The target was the nitrogenase-stabilizing/protective protein NifW from Rhodospirillum centenum.

Target sequence: MRLIDTLMRLSAAEEFFEVLAVPYDPAVLRVARLHILRRMGERLSGTDLAALPDGAVRALARSALEAAYAEFTRTRPIDARVFQVLKTARHPRGRSFVPLSSLRR

Starting antibody Fv, with heavy (H:) and light (L:) chains each numbered sequentially: VH: QVQLVQSGAEVKKPGASVKVSCKASGYTSTDYKMNWVRQAPRQGLEWMGMIRFSIGFTRYAQKFKDRVTMTRDTSTSTVYMELSSLRSEDTAVYYCARLEFSSDGELKSYWGQGTLVTVSS VL: DIVMTQTPLSLSVTPGQPASISCRSSESLVLPAGIIALYWYLHKPGQPPQLLIYLASNRFSGVPDRFSGSGSGTDFTLKISRVEAEDVGVYYCMQSLQLARTFGGGTKVEIK

Co-folded model of the target and the binder:
């Protein structure tokens, strides 16, 4: 199975981070998962991923996810007080639909 | 093994439209992008646009965006490229083409045989 | 659109001699992790274009080893170590960095 097909079958944001081996703070992901994945999709939308080998797809997708995550954390820093509360209470159990249409362009 | 078979040659007058078909045959996925590339004597190879067969999403080259329309028919595994307001400069051989990695990790490159469109008064 | 510029416009080569074709892009074709979205095609009259080199330096299946590609960033080269009669045609570079692909202007290769 091609990596792009694997990525398109994922349903939870955590799965993208885990499959692509991108570190993340679960507290950030809980509040920003849909926005981060939308930005990842937008960064990938200009590239024909089907025309790239799996190693290239992995590298590109990882880079896009890293950049999307960094955009959110740089743009919306969690202050120390809020961040501390989220760390002590977080269980990243939420699942959300990811619009994969941008990966299929 | 995939084969792309295009419709036959056409002669058109300036101002008319032409619709070229490209049928995929053989064993193939329905989730692919069909590209259209033309070769005009003075312009060399030009990418005109693409259509993603499964969902109908299109992207067109800026040069052609106001005159080109790409569609597909899922029941016949056929894509179409229609170019309107034809000019003599549109005289070219038009190709459909696919370029993608298959599930076995090999790069696949498929081209139709080409369709000559001649635009003359 | 990314502009692709090829030089020379034509080459006349004695059989058995090397040929070198240059391609320059208006912006970098390097994707993250160093993947290079640059392709080389040969177009012979009466035939569809043939893919020769993908991702800048990889020979496509069935392409003789006398063909090699190199370069990164914005500057790319196709080399034919020993030109044969069957190599006659027009060579094109193409970028696939964007969905809206673009070709270079072509380089016609002829035998003297």
């Amino acid at each position: 199975m091609r990596l792009i097909d694997t990525l398109m079958r994922l349903s939870a944001a955590e799965e993208f981070f885990e499959v692509l081996a991108v570190p993340y703070d679960p507290a950030v992901l809980r509040v920003a998962r849909l926005h981060i994945l939308r930005r990842m999709g937008e960064r990938l939308s200009g590239t024909d991923l089907a025309a790239l080998p799996d190693g290239a797809v992995r590298a590109l997708a990882r880079s896009a996810l890293e950049a999307a995550y960094a955009e959110f954390t740089r743009t919306r820093p969690i202050d120390a007080r809020v961040f501390q509360v989220l760390k002590t209470a977080r269980h990243p159990r939420g699942r959300s639909f990811v619009p994969l249409s941008s990966l299929r362009r | 093994q995939v084969q792309l078979v295009q419709s036959g040659a056409e002669v058109k007058k300036p101002g008319a439209s032409v619709k070229v078909s490209c049928k995929a045959s053989g064993y193939t996925s329905t989730d692919y992008k069909m590209n259209w590339v033309r070769q005009a004597p003075r312009q060399g190879l030009e990418w005109m646009g693409m259509i993603r067969f499964s969902i109908g999403f299109t992207r067109y080259a800026q040069k052609f965006k106001d005159r080109v329309t790409m569609t597909r028919d899922t029941s016949t595994s056929t894509v179409y490229m229609e170019l309107s307001s034809l000019r003599s400069e549109d005289t070219a051989v038009y190709y459909c083409a696919r370029l993608e990695f298959s599930s076995d990790g090999e790069l696949k490159s498929y081209w139709g045989q080409g369709t000559l469109v001649t635009v003359s008064s | 659109d990314i502009v692709m510029t090829q030089t020379p416009l034509s080459l006349s080569v004695t059989p058995g001699q090397p040929a070198s074709i240059s391609c320059r892009s208006s912006e970098s074709l390097v994707l993250p992790a160093g993947i290079i979205a640059l392709y080389w095609y040969l177009h012979k009259p009466g035939q569809p274009p043939q893919l020769l080199i993908y991702l800048a330096s990889n020979r496509f299946s069935g392409v003789p080893d006398r063909f090699s590609g190199s370069g990164s960033g914005t500057d790319f080269t196709l080399k034919i170590s020993r030109v044969e009669a069957e190599d006659v045609g027009v060579y094109y570079c193409m970028q696939s960095l964007q969905l809206a692909r673009t070709f270079g202007g072509g380089t016609k290769v002829e035998i003297k």

All structures and binding effects described here were computed, not measured.

The first candidate carried H:F101L in CDR-H3. H:Phe101 lay against the target's Arg2, Ala51, Leu52 and Pro53, and its backbone hydrogen-bonded to Arg2 and Ala50. Predicted binding was far weaker, so the starting design remained the incumbent. The leucine variant could not be placed reliably on the target, suggesting that the broad aromatic ring helped to anchor the complex.

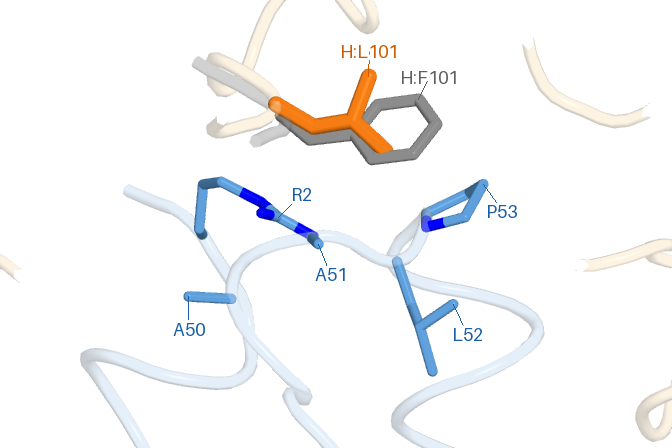
H:F101L beside target Arg2 and Ala50 to Pro53, with the old side chain gray, the new one orange and target residues blue. These views use one predicted model apiece and draw its polar contacts as dashes; a bond that most other predictions lack is treated as absent in the text.

In CDR-H2, H:S54W replaced a serine that had no persistent contact with the target. The candidate scored below the incumbent. Tryptophan found no steady partner either, while H:Lys33 and H:Arg52 lost hydrogen bonds to the target's C-terminal backbone. Despite some new contacts elsewhere, the replacement may have disturbed its neighbors.

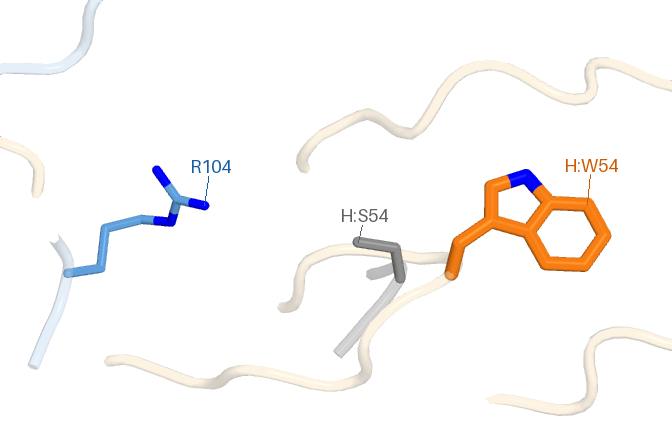
H:S54W shown with target Arg104.

The change L:L31I altered a CDR-L1 leucine that rested on target Leu52. Computed binding was about level, and the incumbent stayed. Isoleucine reached target Ala56 and Leu60 as well as Leu52, but heavy-chain packing on target Ala50 and Arg2 was lost, possibly cancelling the gain.

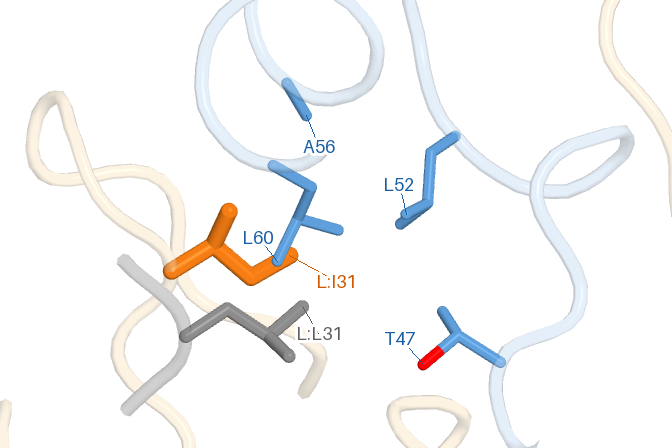
L:L31I among target Thr47, Leu52, Ala56 and Leu60.

Next, H:K33S shortened a CDR-H1 lysine that lay against target Asp48 and Arg105, forming a salt bridge with the former and a hydrogen bond to the backbone of the latter. The predicted effect was positive, and this candidate became the incumbent. Serine only grazed Asp48, but H:Arg59 was no longer close to the like-charged target Arg105, and L:Pro32 gained contact with target Ala59. Relief of crowded positive charge may have outweighed the lost salt bridge.

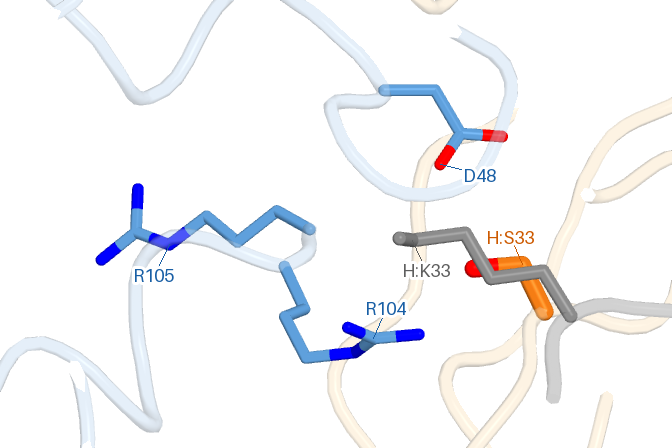
H:K33S with target Asp48, Arg104 and Arg105.

On that background, L:A33K lengthened a CDR-L1 alanine that just brushed target Gly55 and Ala59. Computed binding went up slightly, and the change was carried forward. Lysine settled against Ala59, while L:Leu31 reached target Leu60 and L:Ile35 reached target Pro53. No salt bridge appeared, so the small benefit probably came from closer nonpolar packing.

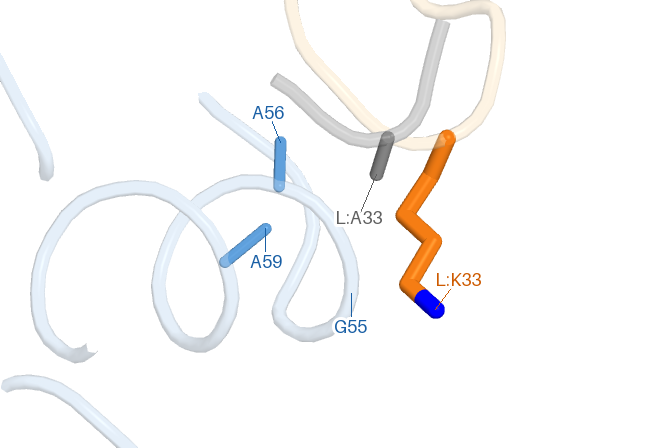
L:A33K beside target Gly55, Ala56 and Ala59.

In CDR-L3, L:L97P replaced a leucine in marginal contact with target Gly46 and Thr47. It was predicted to be damaging and was dropped. The proline backbone hydrogen-bonded to that of target Asp48, but L:Arg101 lost its packing on Asp48, and CDR-L1 lost contacts with target Ala59 and Leu60. Proline's restricted geometry may have shifted how the light chain sat.

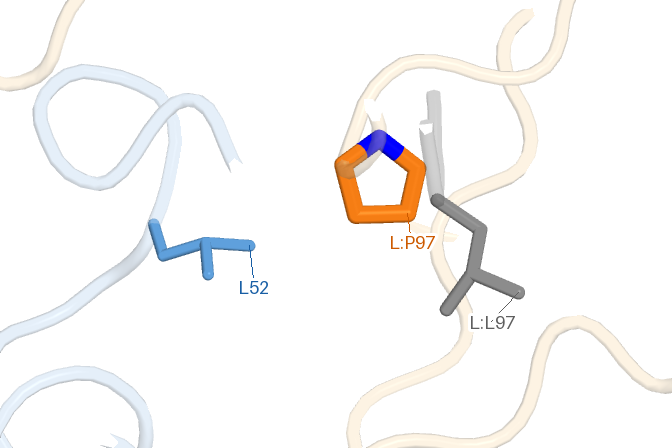
L:L97P shown with target Leu52.

The candidate H:G105D put an acid in place of a CDR-H3 glycine with no regular target partner. It was predicted to be tolerated, without displacing the incumbent. Aspartate only skimmed target Pro53 and Asp54, consistent with a peripheral position. A new salt bridge between H:Asp31 and target Arg105 brought no evident benefit.

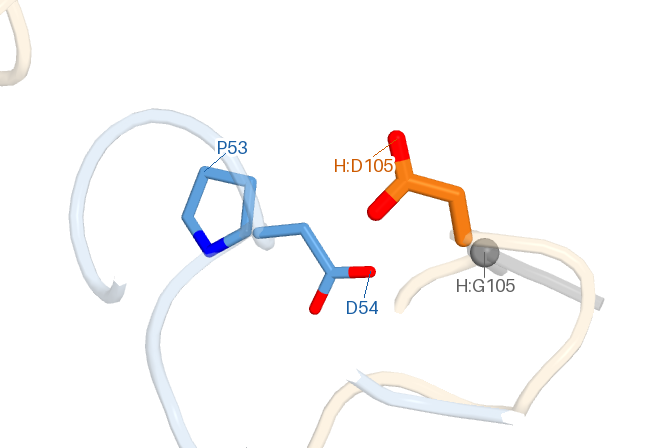
H:G105D near target Pro53 and Asp54.

With H:S54N, the CDR-H2 serine that lacked a steady contact became an amide. Predicted binding was weaker, and serine stayed. Asparagine scarcely reached target Met8, and L:Lys33 lost contact with target Ala59, although hydrogen bonds formed elsewhere. These contacts did not clearly explain the decline.

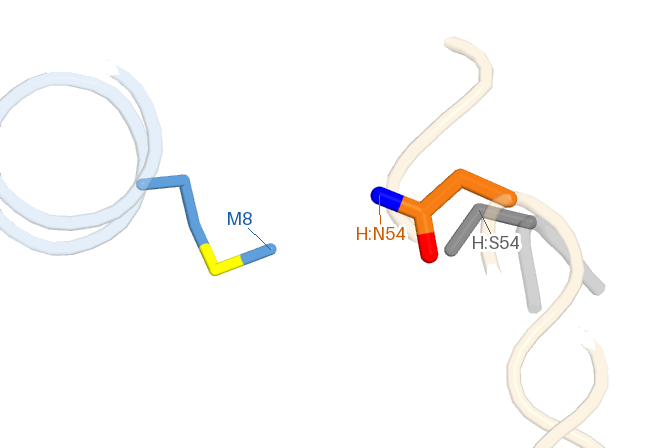
H:S54N near target Met8.

The change L:L99S concerned a CDR-L3 leucine that lay along target Gly46, Thr47 and Asp48 and shared a backbone hydrogen bond with Gly46. Computed binding went down. Serine kept that bond and added another to Gly46, but the leucine's packing vanished, as did that of L:Arg101 on Asp48. An extra polar bond apparently could not replace a fitted nonpolar surface.

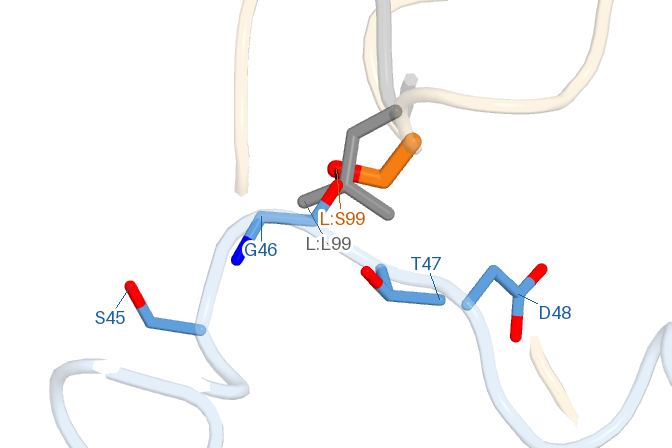
L:L99S along target Ser45, Gly46, Thr47 and Asp48.

In L:L31W, an indole replaced the CDR-L1 leucine side chain that now touched target Leu52 and Leu60. This candidate scored far below the incumbent. Tryptophan retained both partners and added target Thr47, but L:Pro32 came away from target Ala59 and Leu60, and L:Ile35 from target Pro53. The large ring probably pushed the rest of its loop off the surface.

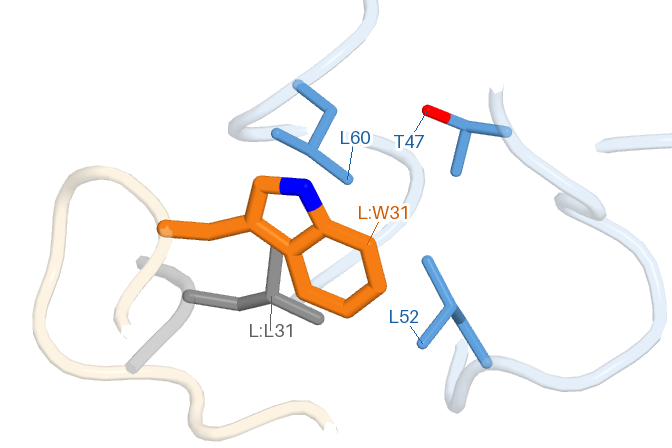
L:L31W among target Thr47, Leu52 and Leu60.

The adjacent proline, resting on target Ala59 and Leu60, was changed in L:P32L. The predicted effect was neutral, and proline was retained. Leucine covered the same residues, suggesting that the proline ring was not essential, although some light-chain contacts lapsed, including the hydrogen bond from L:Leu99 to target Gly46.

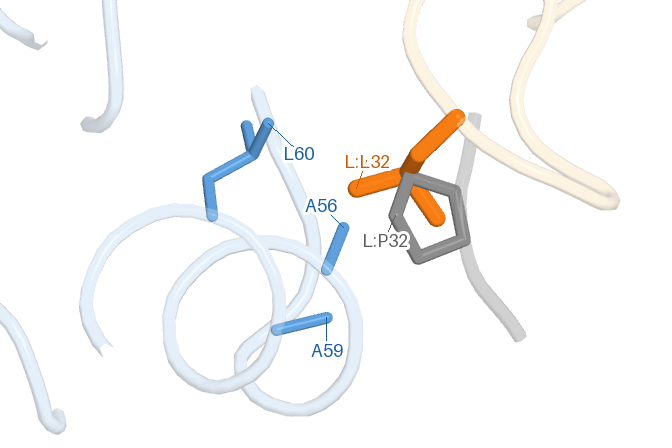
L:P32L beside target Ala56, Ala59 and Leu60.

The candidate L:L99Y placed an aromatic residue where leucine lined target Gly46 to Asp48. Its predicted effect was negative. Tyrosine preserved those contacts and extended to target Ser45, but H:Glu100 and H:Phe101 lost interactions with target Ala50, and H:Phe101 no longer lay against target Arg2. Accommodating the ring seemed to come at the expense of CDR-H3.

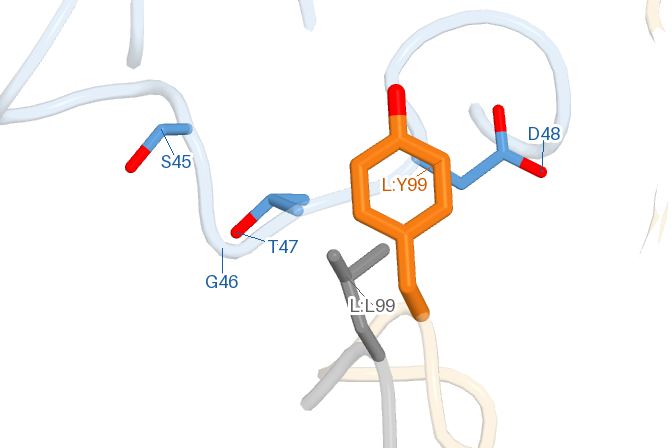
L:L99Y along target Ser45 to Asp48.

At the same leucine on target Gly46 to Asp48, L:L99W introduced a larger ring. Computed binding went down sharply. Tryptophan added a hydrogen bond to the backbone of target Ser45 and contact with target Arg105, yet the same CDR-H3 interactions disappeared as with tyrosine. Together with the serine result, this suggested a site suited to a nonpolar side chain of moderate size.

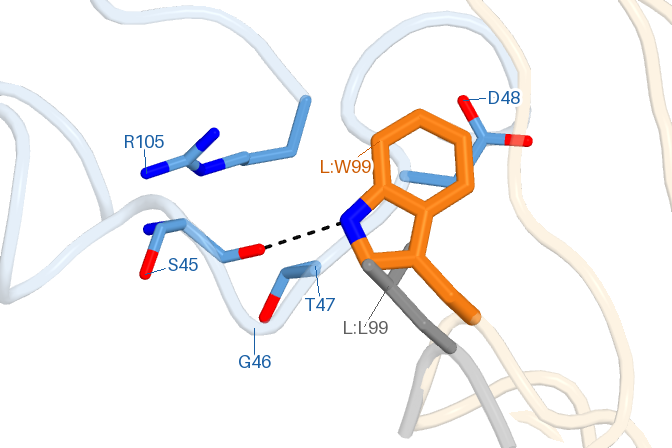
L:L99W with target Ser45 to Asp48 and Arg105.

The change H:F101Y added a hydroxyl to the CDR-H3 ring that sat against target Arg2, Ala51, Leu52 and Pro53. Predicted binding was probably weaker, and the incumbent stood. Tyrosine kept the packing and the backbone bond to target Ala50, but not the hydrogen bond to Arg2. The hydroxyl may have been awkward to accommodate at a site that fitted phenylalanine.

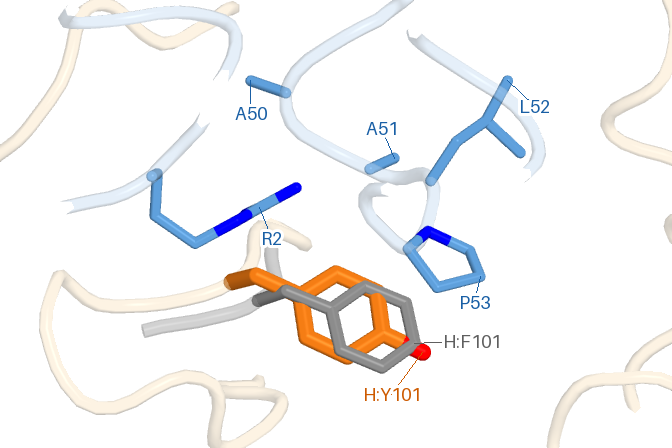
H:F101Y beside target Arg2 and Ala50 to Pro53.

In CDR-H1, H:D31V replaced an aspartate that made only glancing contact with target Met8. Predicted binding was stronger, making this candidate the new incumbent. Valine nestled against target Ile4 and Met8, and H:Arg52 gained a hydrogen bond to the backbone of target Thr47. Ile4 and Met8 lay about one helical turn apart, forming a nonpolar patch that likely suited valine better than a carboxylate, which is costly to strip of water.

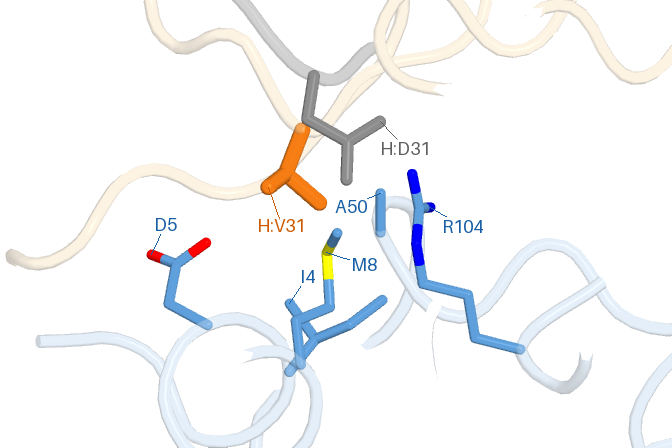
H:D31V with target Ile4, Asp5, Met8, Ala50 and Arg104.

Valine was also tried in CDR-H3, where H:E100V replaced a glutamate lying against target Ala50. The candidate scored below the incumbent. Valine still touched Ala50, while new heavy-chain contacts formed with target Arg105 and L:Lys33 left target Gly55. The contacts offered no clear cause, though branching close to the backbone may have strained the loop.

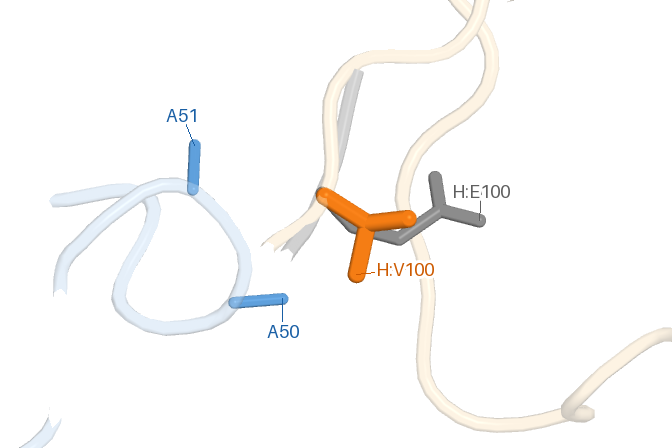
H:E100V beside target Ala50 and Ala51.

The change L:P32V revisited the CDR-L1 proline on target Ala59 and Leu60. Computed binding hardly moved, and the change was not kept. Valine held both contacts, though neighboring residues lost some packing. As with leucine, another aliphatic side chain seemed able to serve here.

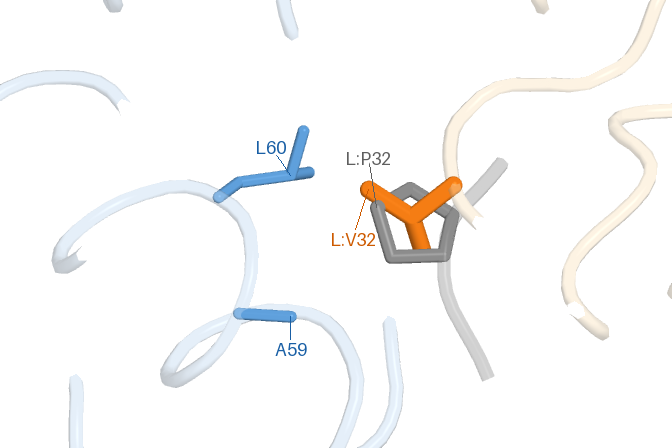
L:P32V beside target Ala59 and Leu60.

In H:S102E, glutamate replaced a CDR-H3 serine at the fringe of target Arg2. The candidate scored about level with the incumbent, which stayed. Glutamate likewise only brushed Arg2 and formed no salt bridge, so a nearby opposite charge was apparently not enough to help.

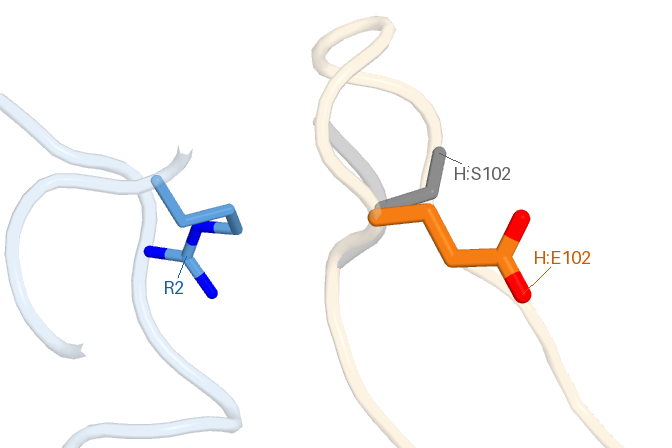
H:S102E near target Arg2.

The candidate L:L31M put a more flexible side chain in place of the CDR-L1 leucine touching target Leu52 and Leu60. It was predicted to be tolerated but was not adopted. Methionine retained only Leu52. Like isoleucine, and unlike tryptophan, it was presumably slim enough to leave the loop seated.

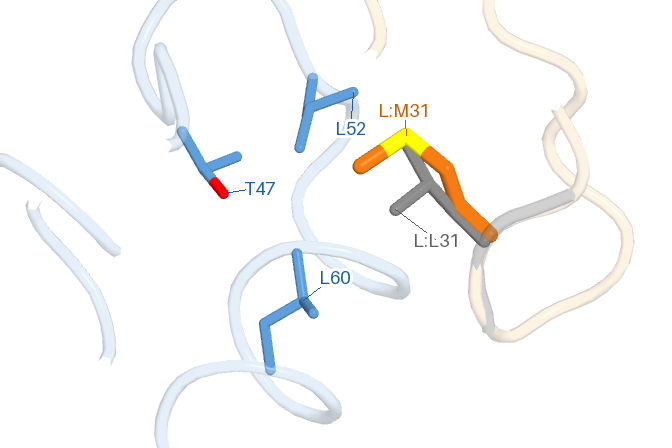
L:L31M among target Thr47, Leu52 and Leu60.

The best design overall combined H:K33S, L:A33K and H:D31V. It scored far above the starting design, and its interface was modelled with confidence.

Final sequence: VH: QVQLVQSGAEVKKPGASVKVSCKASGYTSTVYSMNWVRQAPRQGLEWMGMIRFSIGFTRYAQKFKDRVTMTRDTSTSTVYMELSSLRSEDTAVYYCARLEFSSDGELKSYWGQGTLVTVSS VL: DIVMTQTPLSLSVTPGQPASISCRSSESLVLPKGIIALYWYLHKPGQPPQLLIYLASNRFSGVPDRFSGSGSGTDFTLKISRVEAEDVGVYYCMQSLQLARTFGGGTKVEIK

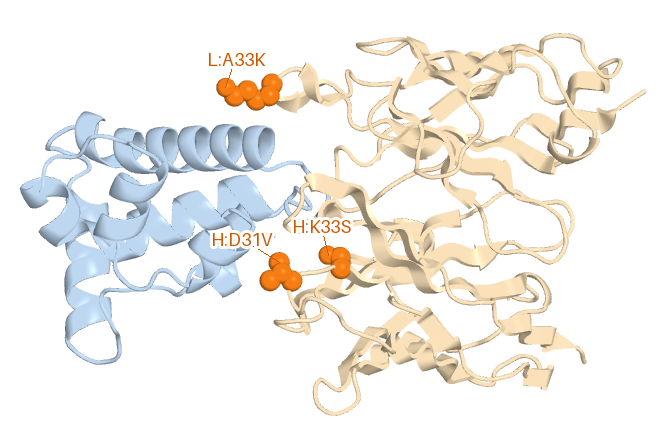
The final complex, with the target pale blue, the binder pale orange and the side chains changed from the start as orange spheres.

Taken together, the predictions favored a binder fitted around the target loop from Gly46 to Pro53, with nonpolar contacts on the nearby helices. At the center they preferred phenylalanine at H:101, against target Arg2 and Ala50 to Pro53, with glutamate rather than valine at H:100. Leucine suited L:99, along target Gly46 to Asp48, and L:Arg101, which was never varied, supplied a salt bridge to Asp48. Around this core they favored valine at H:31 for target Ile4 and Met8, serine over lysine at H:33, and, slightly, lysine over alanine at L:33. Nonpolar side chains of moderate size served at L:31 and L:32, facing target Leu52, Ala59 and Leu60.

The predictions argued against large aromatic residues at L:31 or L:99, serine at L:99, proline at L:97, loss of the ring at H:101, and tryptophan or asparagine in place of H:Ser54. Extra contacts at one position tended not to help when CDR-H3 or CDR-L1 gave up contacts in exchange.